# Reading the interface of a minibinder for a Rathayibacter antitoxin

The target is an antitoxin Xre/MbcA/ParS-like toxin-binding domain-containing protein from Rathayibacter, possibly one domain of it: MASTEVAVEIPAVSDASPSRRRPAVPAESAIQARVALLIDSLGSGAELARLLDVHRGQPSQWSKGNEQPAPRTIQLLLDLDYVMAKARQAWSGRAAIDWLTGSCALLDGARPIDVLKASGSTPVVQALDVAMA

The starting binder has 66 residues: MTLEELLKEYRRVSLRVMAGDYTEADLEKAVKAVDAIKKYAKENGLEPHDIKKEYEEKHGVKDLYL

A model of the two together, with the target as the first chain:
Amino acid sequence: MASTEVAVEIPAVSDASPSRRRPAVPAESAIQARVALLIDSLGSGAELARLLDVHRGQPSQWSKGNEQPAPRTIQLLLDLDYVMAKARQAWSGRAAIDWLTGSCALLDGARPIDVLKASGSTPVVQALDVAMA
Amino acid sequence: MTLEELLKEYRRVSLRVMAGDYTEADLEKAVKAVDAIKKYAKENGLEPHDIKKEYEEKHGVKDLYL
């Protein structure tokens, strides 16, 4: 992979935002614990990797503290952890996963996992609340 | 910019995010940089994970969070 022209625009890094204060990134140990619980609920790190669109070996490395997820992936992990925790109030882990990866009529036929990635947890939790009622 | 420059810029921004010293704009830049890296990888028959590992080995770092 030699130096190669990439025709992509990336905004310059700046602190021009109105506030420098941002949501805290969870401590490494908290991320490790969330990943470990998700791997257990999903049955494998490879399954978590598929949900998050990352390399299949990464979740196990995250759970061991050998690597850290990208910032976007951390956001997805937190959202997924929240959704799974809510779903587990009424469903098995497997039922929650099946719901996340199946077509959801309340989300116009989209898979909840895809809506989670695109729009965050709010619409997914609203659909989940209806589905679990 | 070159792939090398994109990876360097992404690393710089993502480290600010991971350290908790960032704005929403910084986070957005990090997300867009990952999207650009993934697009580059797809267009060139590469895996993003391999791009990460190659950069880390070349520069002696472990913190390209990709």
């Amino acid at each position: 992979m030699a130096s190669t022209e990439v025709a992509v625009e990336i905004p310059a890094v700046s602190d021009a935002s109105p506030s420098r204060r941002r949501p805290a990134v969870p401590a490494e140990s908290a991320i490790q614990a969330r990943v470990a619980l998700l791997i257990d609920s999903l049955g494998s790190g490879a399954e978590l990797a598929r949900l998050l669109d990352v390399h299949r070996g990464q979740p196990s490395q995250w759970s061991k503290g050998n690597e850290q997820p990208a910032p976007r992936t951390i956001q997805l992990l937190l959202d997924l952890d929240y959704v799974m925790a809510k779903a587990r109030q009424a469903w098995s882990g497997r039922a929650a996963i099946d719901w996340l990866t199946g077509s959801c009529a309340l989300l116009d036929g989209a898979r909840p996992i895809d809506v989670l990635k695109a729009s965050g947890s709010t619409p997914v939790v609203q659909a989940l609340d209806v589905a679990m009622a | 910019m070159t792939l090398e420059e994109l990876l360097k810029e992404y690393r710089r921004v993502s480290l600010r995010v991971m350290a908790g010293d960032y704005t929403e704009a910084d986070l957005e830049k990090a997300v867009k940089a990952v999207d650009a890296i993934k697009k580059y990888a797809k267009e060139n028959g590469l895996e993003p994970h391999d791009i990460k590992k190659e950069y880390e080995e070349k520069h002696g770092v472990k913190d390209l969070y990709l």

The binder's three helices and their loops meet the target's N-terminal stretch, including R20, R22 and P23, and a surface that includes H55, Q58, E67, P71 and R72. All structures and binding effects here come from predictions of the complex, and none is measured.

Each variant makes one replacement in the incumbent, the best binder so far.

## Helix 3 and the loop after helix 1

Problem: What does I51->W do in the binder's third helix?

Solution: Computed binding goes down sharply. I51 has no steady target contact, yet with tryptophan the complex cannot be modelled reliably. The contacts do not explain this, though the large ring may disturb the binder's own packing.

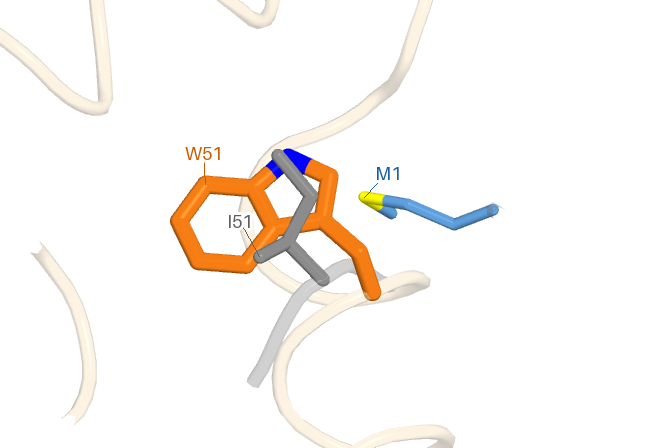
I51->W is laid onto the earlier pose near target M1, with the old side chain gray, the new one orange and the target blue. Dashes in these pictures mark polar contacts in a single prediction; the text counts only contacts that most of the models share.

Problem: How does Y22->E fare in the loop after helix 1?

Solution: It is strongly disfavored by the calculation. Tyrosine rests against target R22 and hydrogen-bonds to the backbone of target P23, while glutamate yields no dependable pose. An acid might seem suited to a neighboring arginine, but apparently cannot stand in for the ring and hydroxyl.

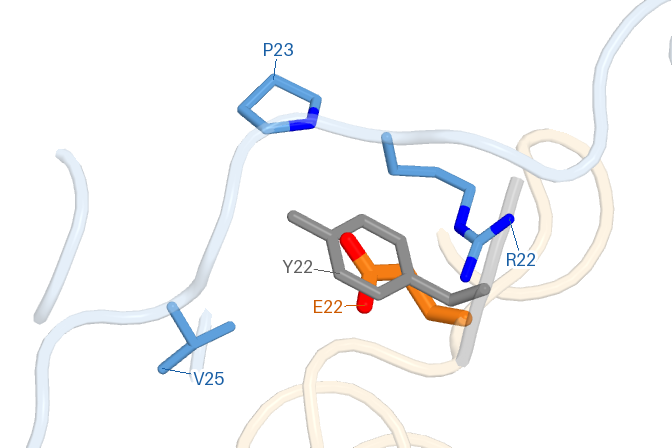
Y22->E is laid onto the earlier pose beside target R22, P23 and V25.

Problem: What follows from K53->A in helix 3?

Solution: The predicted effect is neutral, and the starting design stays. The salt bridge to target E67 disappears, the pose shifts, and binder K29 and Y40 lose contact with target V13 and T4, respectively. That salt bridge seems dispensable.

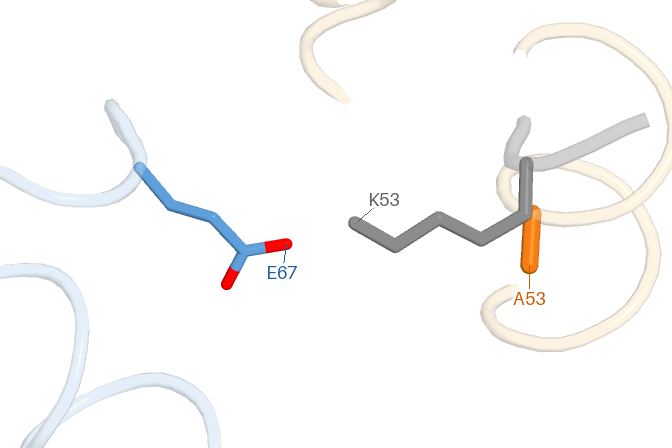
K53->A is shown with target E67.

## Helix 2

Problem: Does K29->I change computed binding?

Solution: It stays about level, so the incumbent remains. Lysine lies along target P11, A12 and V13 and hydrogen-bonds to the A12 backbone. Isoleucine keeps only the V13 contact, suggesting that the others add little.

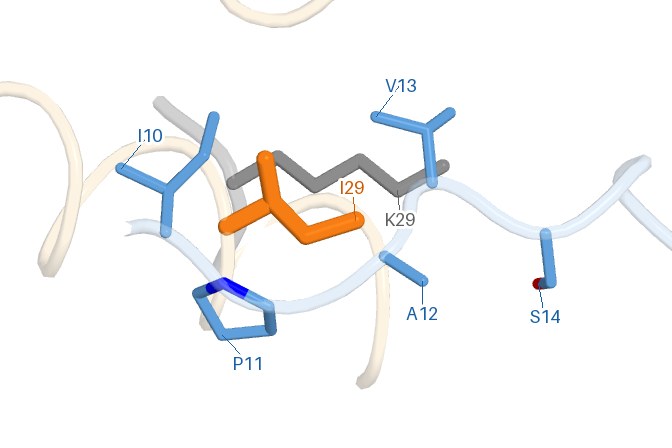
K29->I appears beside target residues I10 through S14.

Problem: And L27->W, in the same helix?

Solution: It is expected to enhance affinity greatly, and this variant becomes the incumbent. Leucine only grazes target P71 and Q75, whereas tryptophan settles against both and against R72. Its broad ring probably covers proline and arginine surface that leucine cannot reach. Elsewhere, binder M1 and M18 gain contact with target I10 and Q68, while binder K38 and Y40 lose their hydrogen bonds to the target.

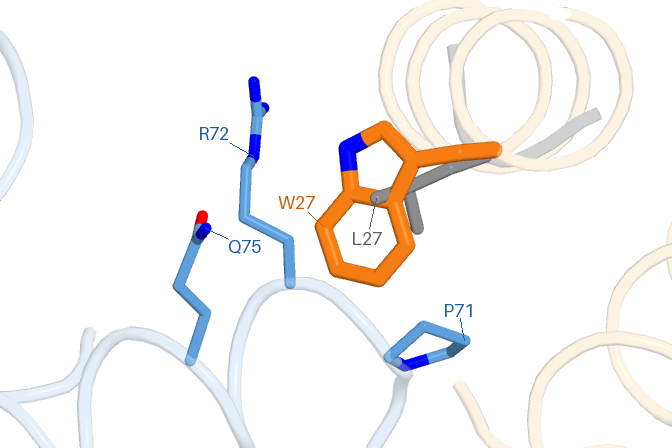
L27->W is shown with target P71, R72 and Q75.

## The binder's N-terminus and connecting loops

Problem: With W27 in place, what does L3->T do at the start of helix 1?

Solution: It is expected to hurt. Leucine brushes target T4 and V6, while the threonine variant makes a backbone-to-backbone hydrogen bond with T4. That does not account for the loss; perhaps the short, β-branched side chain suits this helix less well.

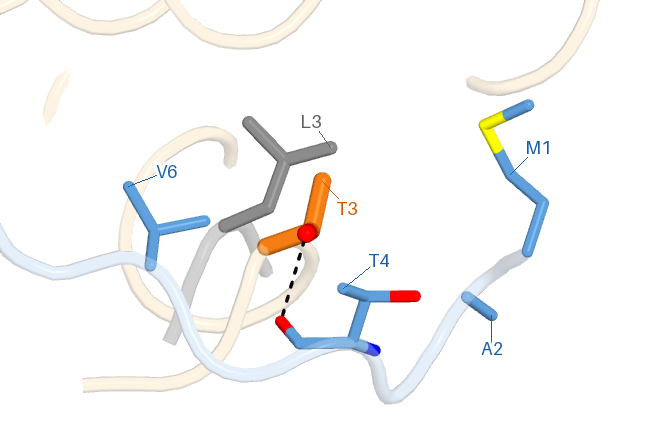
L3->T appears with target M1, A2, T4 and V6.

Problem: What comes of shortening a loop acid with E47->D?

Solution: Predicted affinity hardly moves, and the replacement is not kept. Glutamate has no lasting target contact, and aspartate only skims target H55. Binder W27 also picks up target P23, without evident benefit.

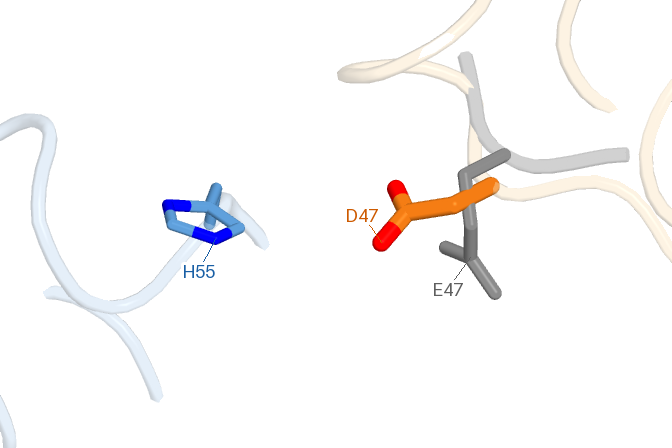
E47->D is shown near target H55.

Problem: How does the calculation treat T23->W, in the loop before helix 2?

Solution: It is neither favored nor disfavored, so T23 stays. Threonine grazes target R20 and R21, while tryptophan lies against both and S19. Binder E24 gains a backbone hydrogen bond with target R20 and a salt bridge with target R22, and binder Y40 leaves target T4. More contacts need not mean better computed binding.

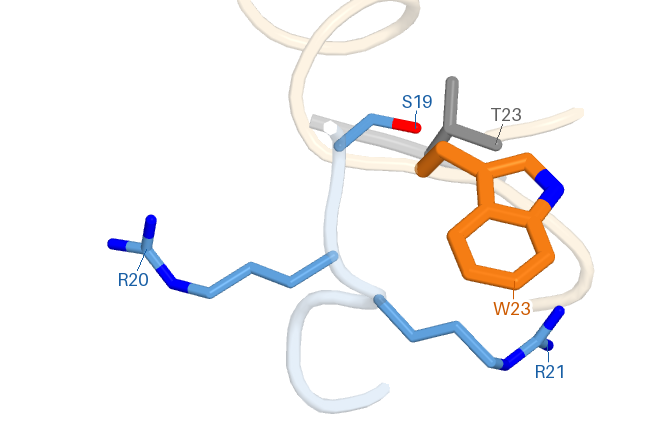
T23->W appears beside target S19, R20 and R21.

Problem: What if helix 1 takes a charge, through L3->R?

Solution: The predicted effect is negligible, and leucine stays. Its faint contacts with target T4 and V6 vanish, as does the packing of binder Y40 against T4. Arginine, like leucine, forms helices more readily than threonine, which fits a structural role for this position.

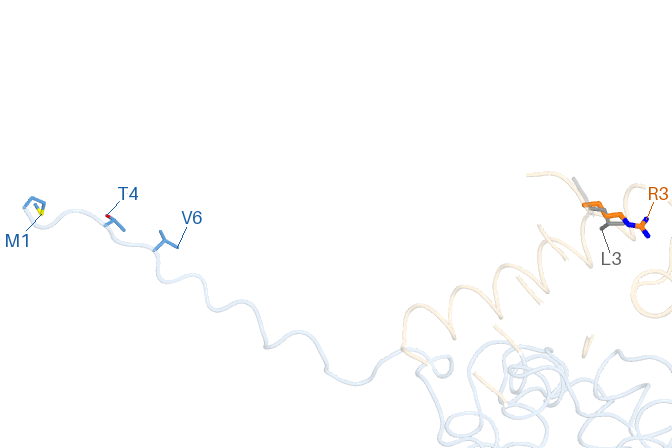
L3->R is shown with target M1, T4 and V6.

Problem: What comes of lengthening a loop acid with D21->E?

Solution: Computed binding holds steady, as does the incumbent. Aspartate forms a salt bridge with target R20, whereas glutamate finds no regular partner. The ion pair may be worth little because water competes for both charges.

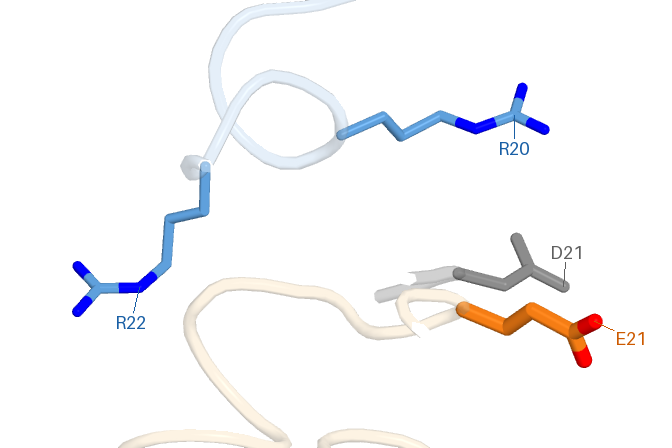
D21->E appears with target R20 and R22.

## Helices 2 and 3 and the loops leading into them

Problem: How does I51->L fare in helix 3?

Solution: It is expected to leave affinity about the same and is not adopted. Neither residue holds a target contact. Binder K38 regains its hydrogen bond to the backbone of target D53, and binder M18 loses target Q68. Set beside tryptophan, leucine suggests that size is the constraint here.

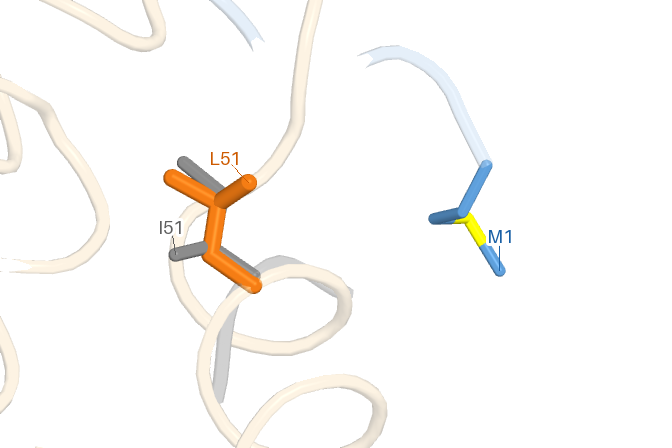
I51->L is shown near target M1.

Problem: What is the effect of K38->G in helix 2?

Solution: It is expected to reduce affinity greatly. In the incumbent, lysine only just reaches target D53, and glycine has no steady contact. Binder M1 loses target I10, while binder W27 gains target P23. These changes seem too small for the result, so glycine may be destabilizing the helix, although the lost charge could also matter.

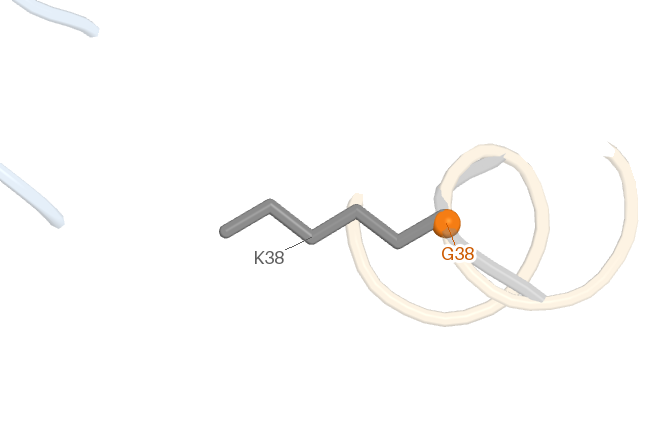
K38->G is shown with the old binder laid onto the new pose and no target residue near enough to draw.

Problem: Does L46->I, in the loop before helix 3, make a difference?

Solution: The calculation has no real preference, so L46 remains. Neither isomer engages the target steadily. The hydrogen bond from binder K38 to target D53 returns, again without a predicted gain.

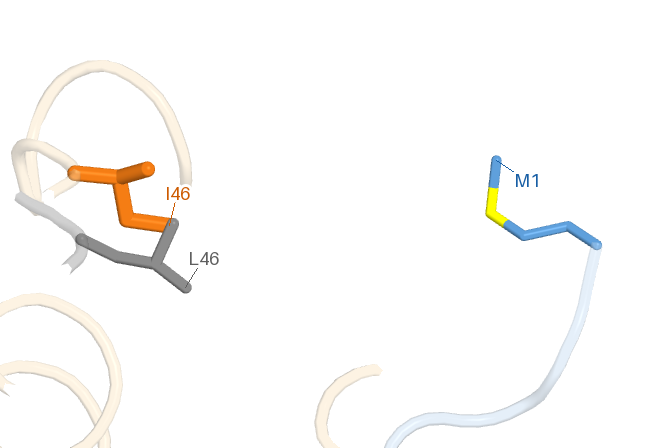
L46->I appears near target M1.

Problem: What happens with Y22->M, in the loop before helix 2?

Solution: The predicted effect is strongly negative. The incumbent's tyrosine hydrogen-bonds to the backbone of target P23 and leans on target V25, while methionine leaves the binder's placement uncertain. Since neither an acid nor a flexible hydrophobic chain substitutes, the position probably needs the ring, the hydroxyl or both.

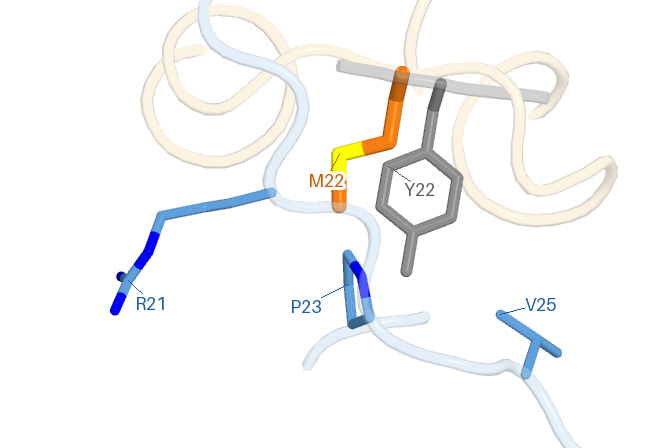
Y22->M is shown with target R21, P23 and V25.

Problem: Where does K32->A, in helix 2, leave computed binding?

Solution: About where it is in the incumbent, which stays. Lysine rests on target P11, which alanine scarcely reaches, so this contact appears minor. Binder K38 recovers its hydrogen bond to target D53, and binder M18 parts from target Q68.

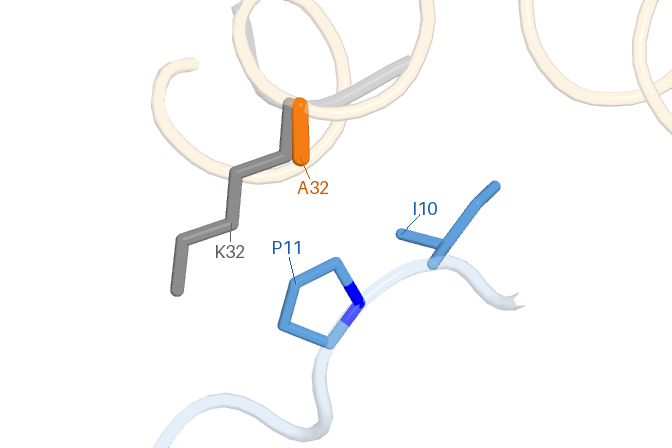
K32->A appears beside target I10 and P11.

Problem: What about exchanging rings in helix 3, with H49->Y?

Solution: Computed binding goes up, and Y49 joins W27 in a new incumbent. Histidine sits against target H55 and Q58. Tyrosine keeps both and adds packing and a hydrogen bond with target E67, plausibly because its hydroxyl reaches farther. A salt bridge also forms between binder E24 and target R22.

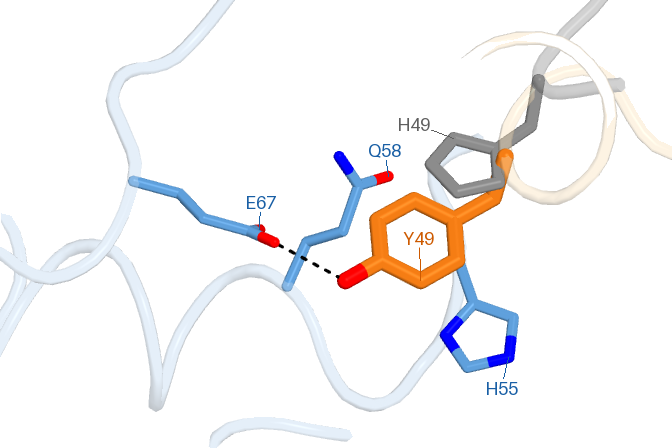
H49->Y is shown with target H55, Q58 and E67.

## Helix 1 and its adjoining turn

Problem: How does another ring exchange, Y10->W in helix 1, turn out?

Solution: It is expected to hurt badly. Tyrosine makes only glancing contact with target A70 and P71, and tryptophan gives no trustworthy pose. The larger ring may not fit here, or may disrupt the binder's core.

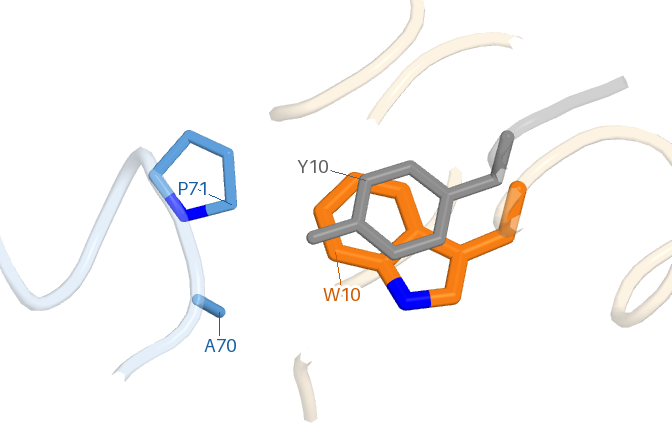
Y10->W appears with target A70 and P71.

Problem: What does G20->D do just beyond helix 1?

Solution: The calculation disfavors it heavily. Glycine has no steady target contact, while aspartate brushes target R22 in a shifted pose. Glycine allows backbone angles that other residues resist, so the replacement may reshape the loop carrying binder Y22.

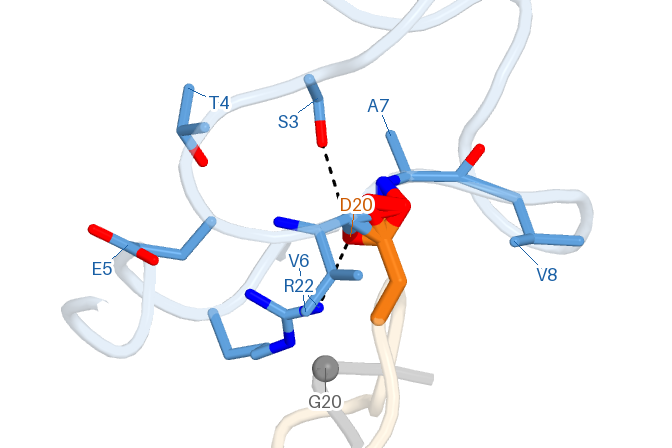
G20->D is shown with the old binder laid onto the new pose, alongside target S3 through V8 and R22.

## The whole interface

The best design carries L27->W/H49->Y and is predicted to bind far better than the start: MTLEELLKEYRRVSLRVMAGDYTEADWEKAVKAVDAIKKYAKENGLEPYDIKKEYEEKHGVKDLYL

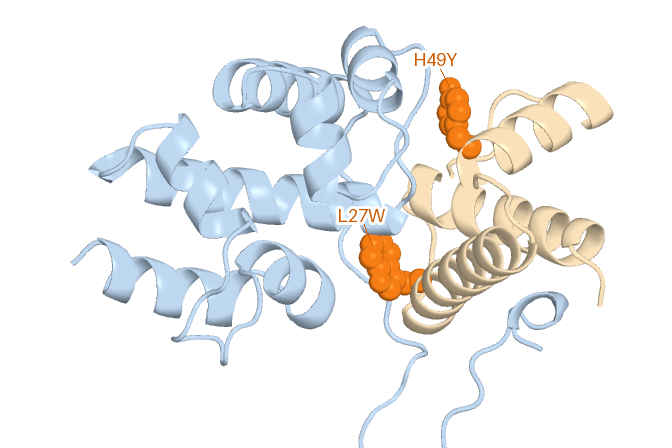
The final complex has the target in pale blue, the binder in pale orange and the side chains that differ from the start as orange spheres.

The predictions favor aromatic side chains at three binder positions. Tryptophan at 27 brings the largest gain, covering target P71, R72 and Q75 and, in the final complex, R22. Tyrosine at 49 spans target H55, Q58 and E67 and hydrogen-bonds to the last. Tyrosine at 22 lies against target R22 and hydrogen-bonds to the P23 backbone. Binder S14, V17 and M18 also gather around target P71, although no variant tests them.

The calculation is largely indifferent to the salt bridges from binder positions 21 and 53, and to the packing gained or lost at 23, 29 and 32. It disfavors glutamate or methionine at 22, tryptophan at 10 or 51, glycine at 38, aspartate at 20 and, less severely, threonine at 3. Apart from 22, these positions have little target contact, so the predictions appear to favor well-placed rings on a scaffold whose helices, core and turns stay undisturbed.